# Mutating a nanobody against a STAS domain-containing protein

The target is a STAS domain-containing protein from *Roseateles*.

Target sequence: MAETNAELFSLTMGPEMTISQAADIHGLLLETVGRLNGGLSLDLSAVSDFDSTGIQLLLATHKTMQERAAEFRLHEPSKVVLSALQCYGLDANLQSLGQASASED

Starting nanobody, numbered sequentially along the chain: EVQLVESGGGLVQPGRSLTLSCAASGFTTSDLWMGWYRQAPGKQRELVAAIIVQNTIYADSVKGRFTISRDNAKNSIYLQMNSLRPEDTALYYCAAEAPRDFENSYWGQGTQVTVSS

The two are predicted to dock like this:
């Protein structure tokens, strides 16, 4: 158990993560999590439309990956995604996983 | 009745590129999980890249170098492999799985990719 071959996998999301796409995105996430043996990084850079359904999907995925003791990251969240995370106060855990190379002043 | 046929493998020098193709017959793949897997000698088979509908998944070790794509009209997927390294040497398999069906996978016979000078 000391060595694992666990690898991080990148899934591209978008362009919409909204109520109208909820079933399709939920299905995508179920298929992805059910087939991967490793960690998951969600590429959110192309997400241009995002609502509270998107938040719920991220939270459910995060919980699932935590229960599996697997790495979970958010890669390059777009402005709409970042704004939603901050608005709901969820940025402490999830946004730190997606923090890119941007520096402070 | 159901077949996946890989092609495009070969021997190439490090830093070069290859394009793998996988043609499916006997069923429609447009809404399936389709993926490229590889197995190097003495290692377990590992996922390299996958596509479901229009969403793509990449192992971190190949992200930025490999690109998966799907052509629904030809019932095929492709793997563009750039900047090949000796550690990419493996037998590459194409696989297809129905949504929510984790037990019924279809596999090709594989195509060998060897990266060596």

All structures and changes in binding here come from prediction, not measurement.

## 1. What does N55L do in CDR2?

N55L is predicted to be very harmful. The binder's N55 hydrogen-bonds to the backbone of target T12 and rests against target L28. Leucine is similar in size, but its side chain cannot form hydrogen bonds. The mutant has no reliable modelled placement, so the cause of the loss is uncertain, and the starting sequence remains the working design.

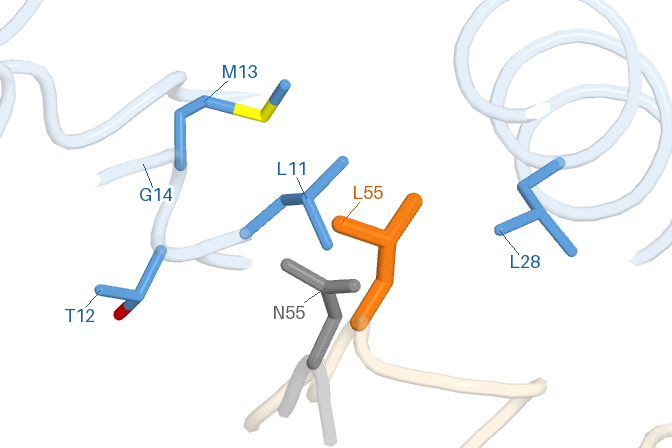
N55L near target T12 and L28, with the old side chain gray, the new one orange and target residues blue. Throughout, dashed lines are the polar contacts of just the one model drawn; the text follows the consensus of the predictions, so the two can differ.

## 2. How does I57L fare in CDR2?

I57L leaves predicted binding about the same. Isoleucine sits against target F9, L11 and T32, and leucine reaches the same residues. This largely nonpolar patch seems to accept either branching pattern. The working design keeps I57.

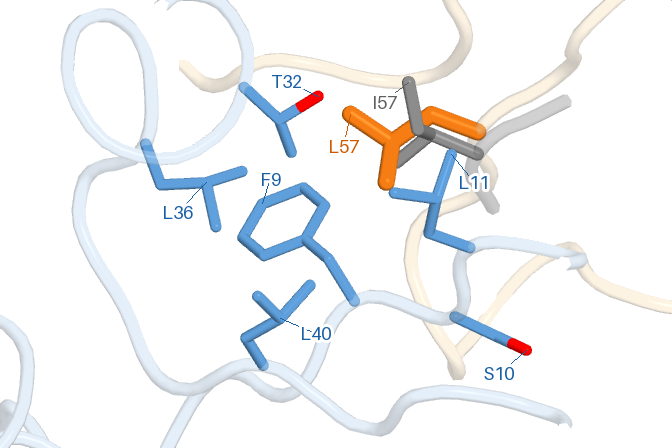
I57L beside target F9, L11 and T32.

## 3. What follows from V53R in CDR2?

With V53R, the modelled interaction gets stronger. Valine has no consistent contact with the target, whereas arginine just reaches target D24. Elsewhere, binder R100 loses its backbone hydrogen bond to target E31. A long, positive side chain near an acidic one may explain the gain, although the contact is slight. R53 joins the working design.

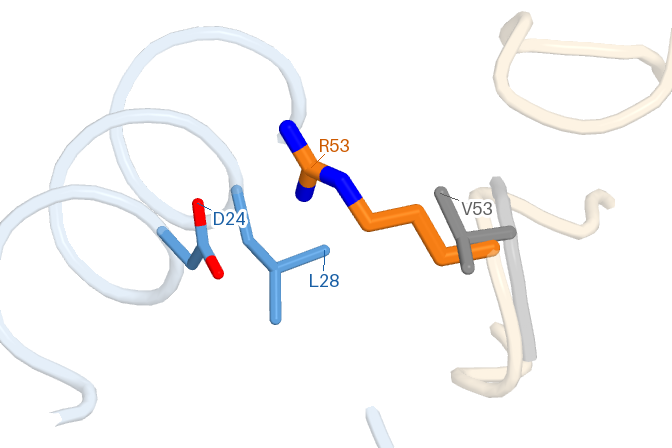
V53R with target D24 and L28.

## 4. What happens with I57P?

I57P makes a far poorer predicted binder. Isoleucine lies against target F9, L11 and T32, while the proline mutant cannot be placed with confidence. The flanking binder residues, T56 and Y58, form backbone hydrogen bonds with target T12 and S10, as paired strands do. Proline restricts the backbone and may distort that pairing. I57 stays.

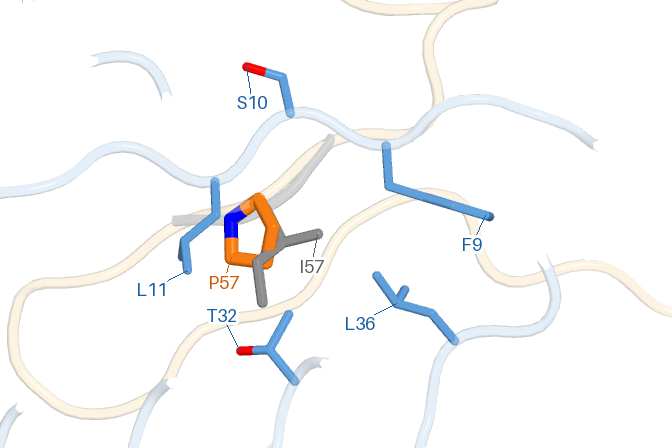
I57P laid onto the earlier design's pose, near target F9, L11 and T32.

## 5. What does W33Q do in CDR1?

W33Q weakens the modelled interaction. Tryptophan lies against target T32 and R35, and glutamine trades these contacts for a hydrogen bond to target E31. Binder R53 gains a salt bridge to target D24 and contact with target G27 and L28, while binder K63 loses its hydrogen bond to target S10. The gains apparently cannot replace the broad ring surface, and W33 is retained.

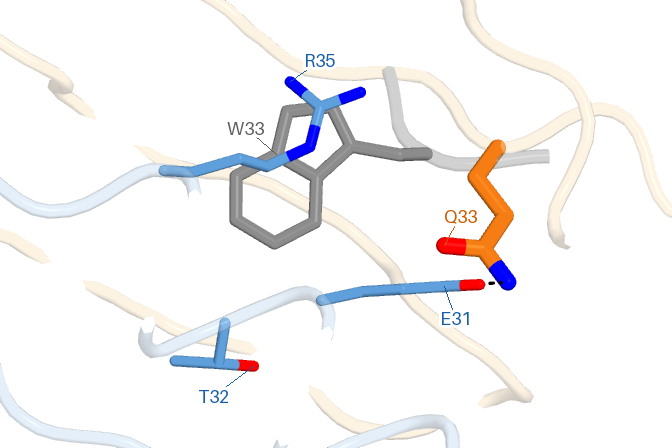
W33Q beside target E31, T32 and R35.

## 6. How does S105M fare in CDR3?

S105M is predicted to be helpful. Serine makes no lasting target contact, and the longer methionine only grazes target R35. Binder R53 gains a hydrogen bond to the backbone of target D24, but binder W33 loses contact with target T32, and binder E97 loses its salt bridge to target R35. These mixed changes do not clearly explain the improvement. M105 is carried forward alongside R53.

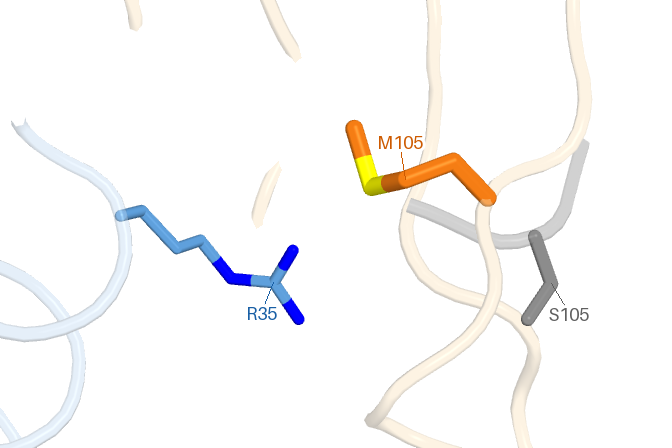
S105M with target R35.

## 7. What is the effect of W33D?

W33D gives a poorer predicted binder. In the working design, tryptophan touches target E31 and R35. Aspartate removes the ring and puts a negative charge near E31, probably adding repulsion.

Nearby, binder I52 gains contact with target R35, while binder F102 loses its backbone hydrogen bond to that residue. Binder R53 exchanges its hydrogen bond to target D24 for a salt bridge and also meets target G27. The mutation is not kept.

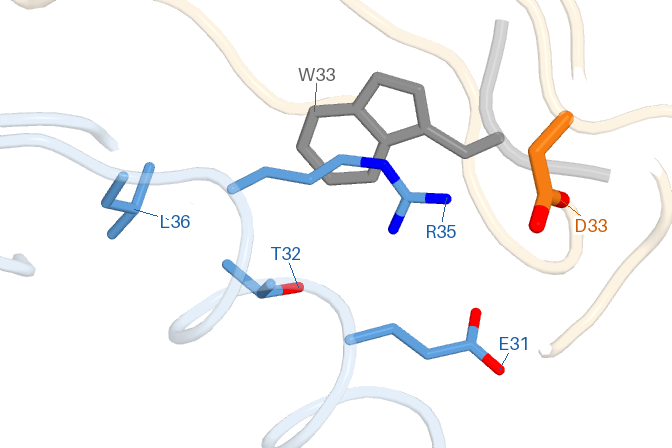
W33D near target E31, T32 and R35.

## 8. What does I57L do with R53 and M105 present?

I57L is predicted to be harmless, with no clear benefit. Leucine preserves isoleucine's contacts with target F9, L11 and T32 and also reaches target L36. Touching an additional residue need not improve a design, and I57 remains.

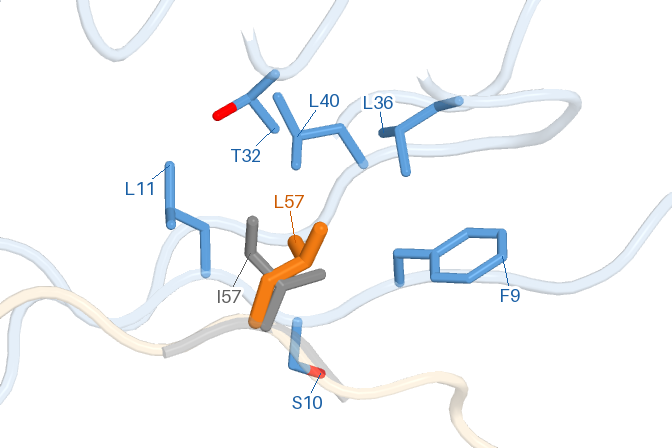
I57L among target F9, L11, T32 and L36.

## 9. What happens with W33F?

The modelled interaction gets much weaker with W33F. Tryptophan rests on target E31 and R35, but the mutant yields no dependable complex to compare. Aromatic character alone seems insufficient, so tryptophan's size or shape may matter. The contacts do not explain why phenylalanine costs more than glutamine or aspartate. The working design is unchanged.

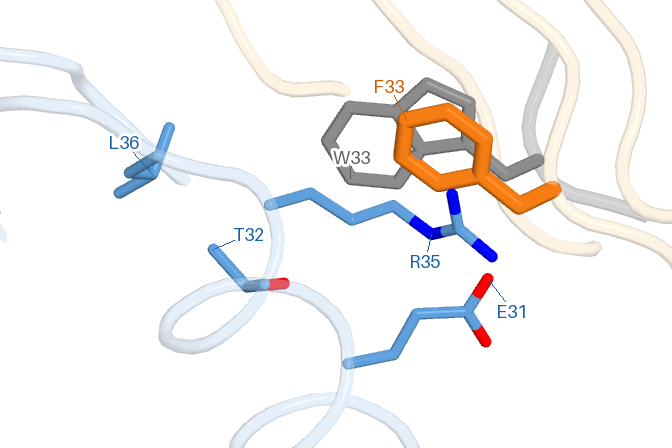
W33F beside target E31, T32 and R35.

## 10. How does I57V compare?

I57V makes little difference to predicted binding. Valine, one carbon smaller, still meets target F9 and L11 but no longer reaches target T32, which binder W33 now touches. Covering F9 and L11 may be the main job of this position, since isoleucine, leucine and valine all do so. The working design retains I57.

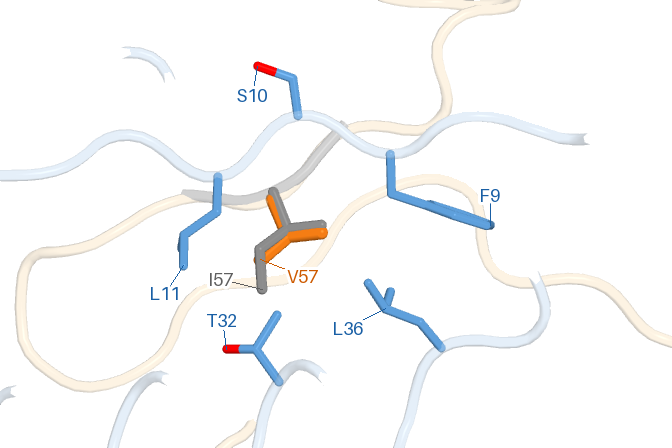
I57V with target F9, L11 and T32.

## 11. What follows from R53I?

R53I produces a much poorer predicted binder. Here arginine hydrogen-bonds to the backbone of target D24 and leans on target L28. With isoleucine, the binder's position becomes uncertain. A shorter, branched hydrocarbon offers neither a hydrogen bond nor a positive charge, which may account for some of the loss. R53 stays.

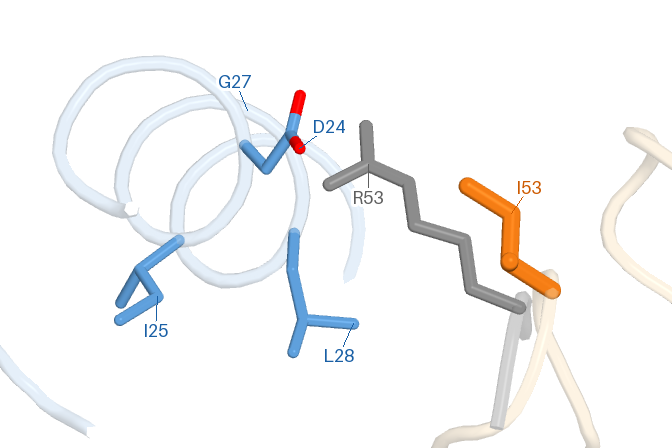
R53I near target D24, G27 and L28.

## 12. What does R53Y do?

R53Y is predicted to be strongly harmful. Arginine's contacts with target D24 and L28 give way to a complex too uncertain to interpret. Tyrosine can donate a hydrogen bond, but its rigid, neutral ring is probably a poor substitute for a flexible, charged chain. The mutation is dropped.

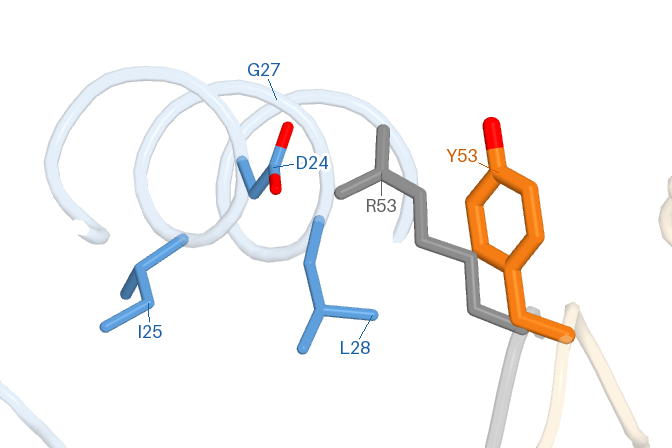
R53Y beside target D24, G27 and L28.

## 13. What is the effect of N55Y?

N55Y makes a better predicted binder. Tyrosine gives up asparagine's hydrogen bond to the backbone of target T12, keeps the contact with target L28 and adds one with target L11. The ring thus spans leucines from a strand and a helix, plausibly burying more nonpolar surface.

The hydrogen bond appears dispensable, so its loss alone cannot explain N55L. Leucine may be too short to compensate in the same way, though it is tested in a different background. Y55 enters the working design.

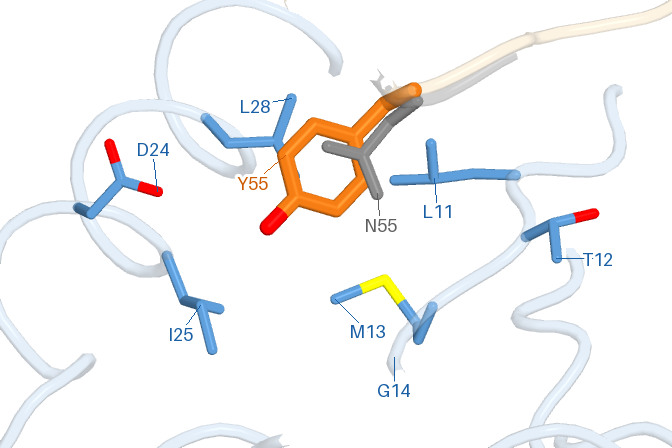
N55Y among target L11, T12 and L28.

## 14. How does R53G fare?

R53G sharply weakens the modelled interaction. In the current working design, arginine forms a salt bridge with target D24. Glycine has no side chain to supply that pairing and may also loosen the loop, although the mutant gives no trustworthy arrangement in which to check this. R53 is kept.

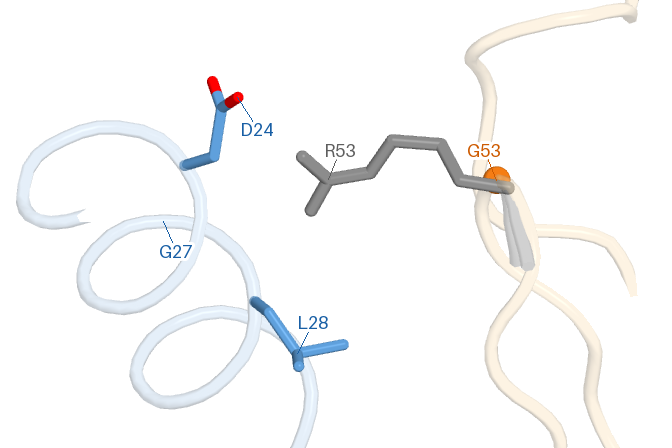
R53G with target D24, G27 and L28.

## 15. What happens with R53K?

Predicted binding holds roughly steady with R53K. Lysine forms a salt bridge to target D24, just as arginine does. Both are long, flexible and positive, suggesting that reach and charge matter more than the exact group at the tip. With no clear gain, the working design keeps arginine.

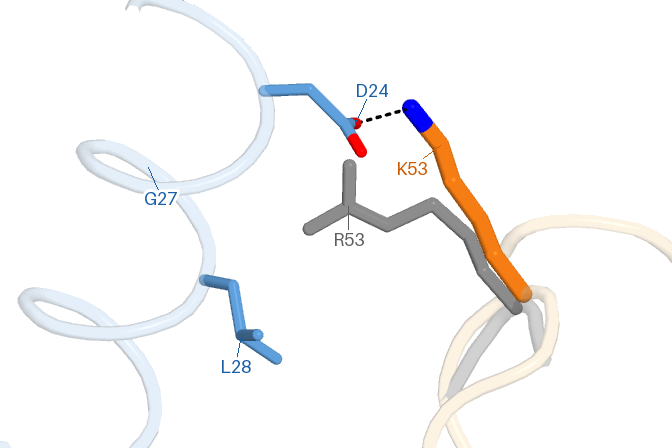
R53K near target D24, G27 and L28.

## 16. What does R53Y do with Y55 present?

R53Y is again predicted to be very harmful. Neutral tyrosine cannot reproduce arginine's salt bridge to target D24, and no convincing bound arrangement emerges. The nearby Y55 evidently does not make up for the change, and R53 remains.

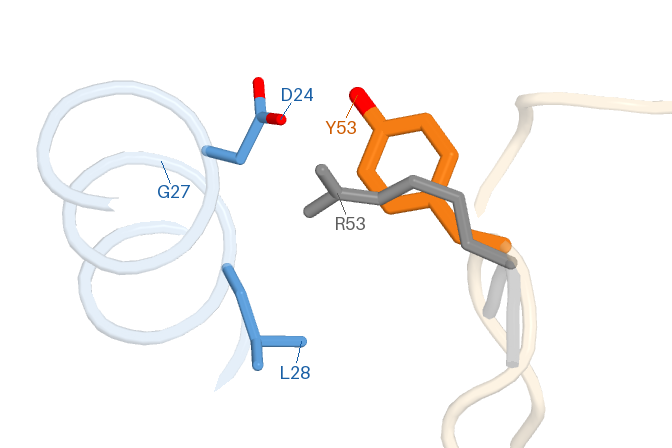
R53Y alongside target D24, G27 and L28.

## The resulting design

The best design overall carries V53R, N55Y and S105M, and it is a far better predicted binder than the starting nanobody.

Final sequence: EVQLVESGGGLVQPGRSLTLSCAASGFTTSDLWMGWYRQAPGKQRELVAAIIRQYTIYADSVKGRFTISRDNAKNSIYLQMNSLRPEDTALYYCAAEAPRDFENMYWGQGTQVTVSS

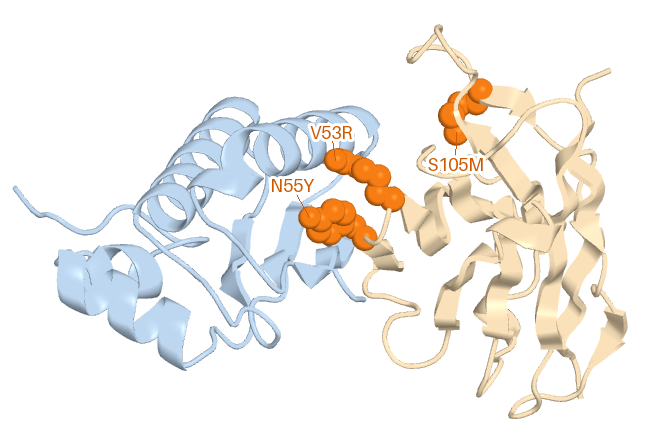
The whole final complex, with the target pale blue, the binder pale orange and the side chains that differ from the start as orange spheres.

## What does this target want from a binder?

The predictions favor a CDR2 that runs alongside a target strand. Binder T56 and Y58, with framework residue D60, pair backbone to backbone with target T12, S10 and L8. Within this stretch, binder position 57 suits an aliphatic side chain over target F9 and L11, with isoleucine, leucine and valine about equal.

On the target's helical surface, they favor a long, positive residue at binder position 53, either arginine or lysine, facing target D24. Tyrosine does best of the residues tried at binder position 55, where it spans target L11 and L28. Near target R35, the preference is for tryptophan at binder position 33 and for methionine over serine at 105, though methionine's role is unclear. Binder F102 also lies against target E31 and R35, but no mutant tests it.

The predictions argue against proline at binder position 57, leucine at 55, and glutamine, aspartate or phenylalanine at 33. They also disfavor giving up the positive charge at 53: valine is poorer, and isoleucine, tyrosine and glycine are far poorer, a difference that charge alone does not explain.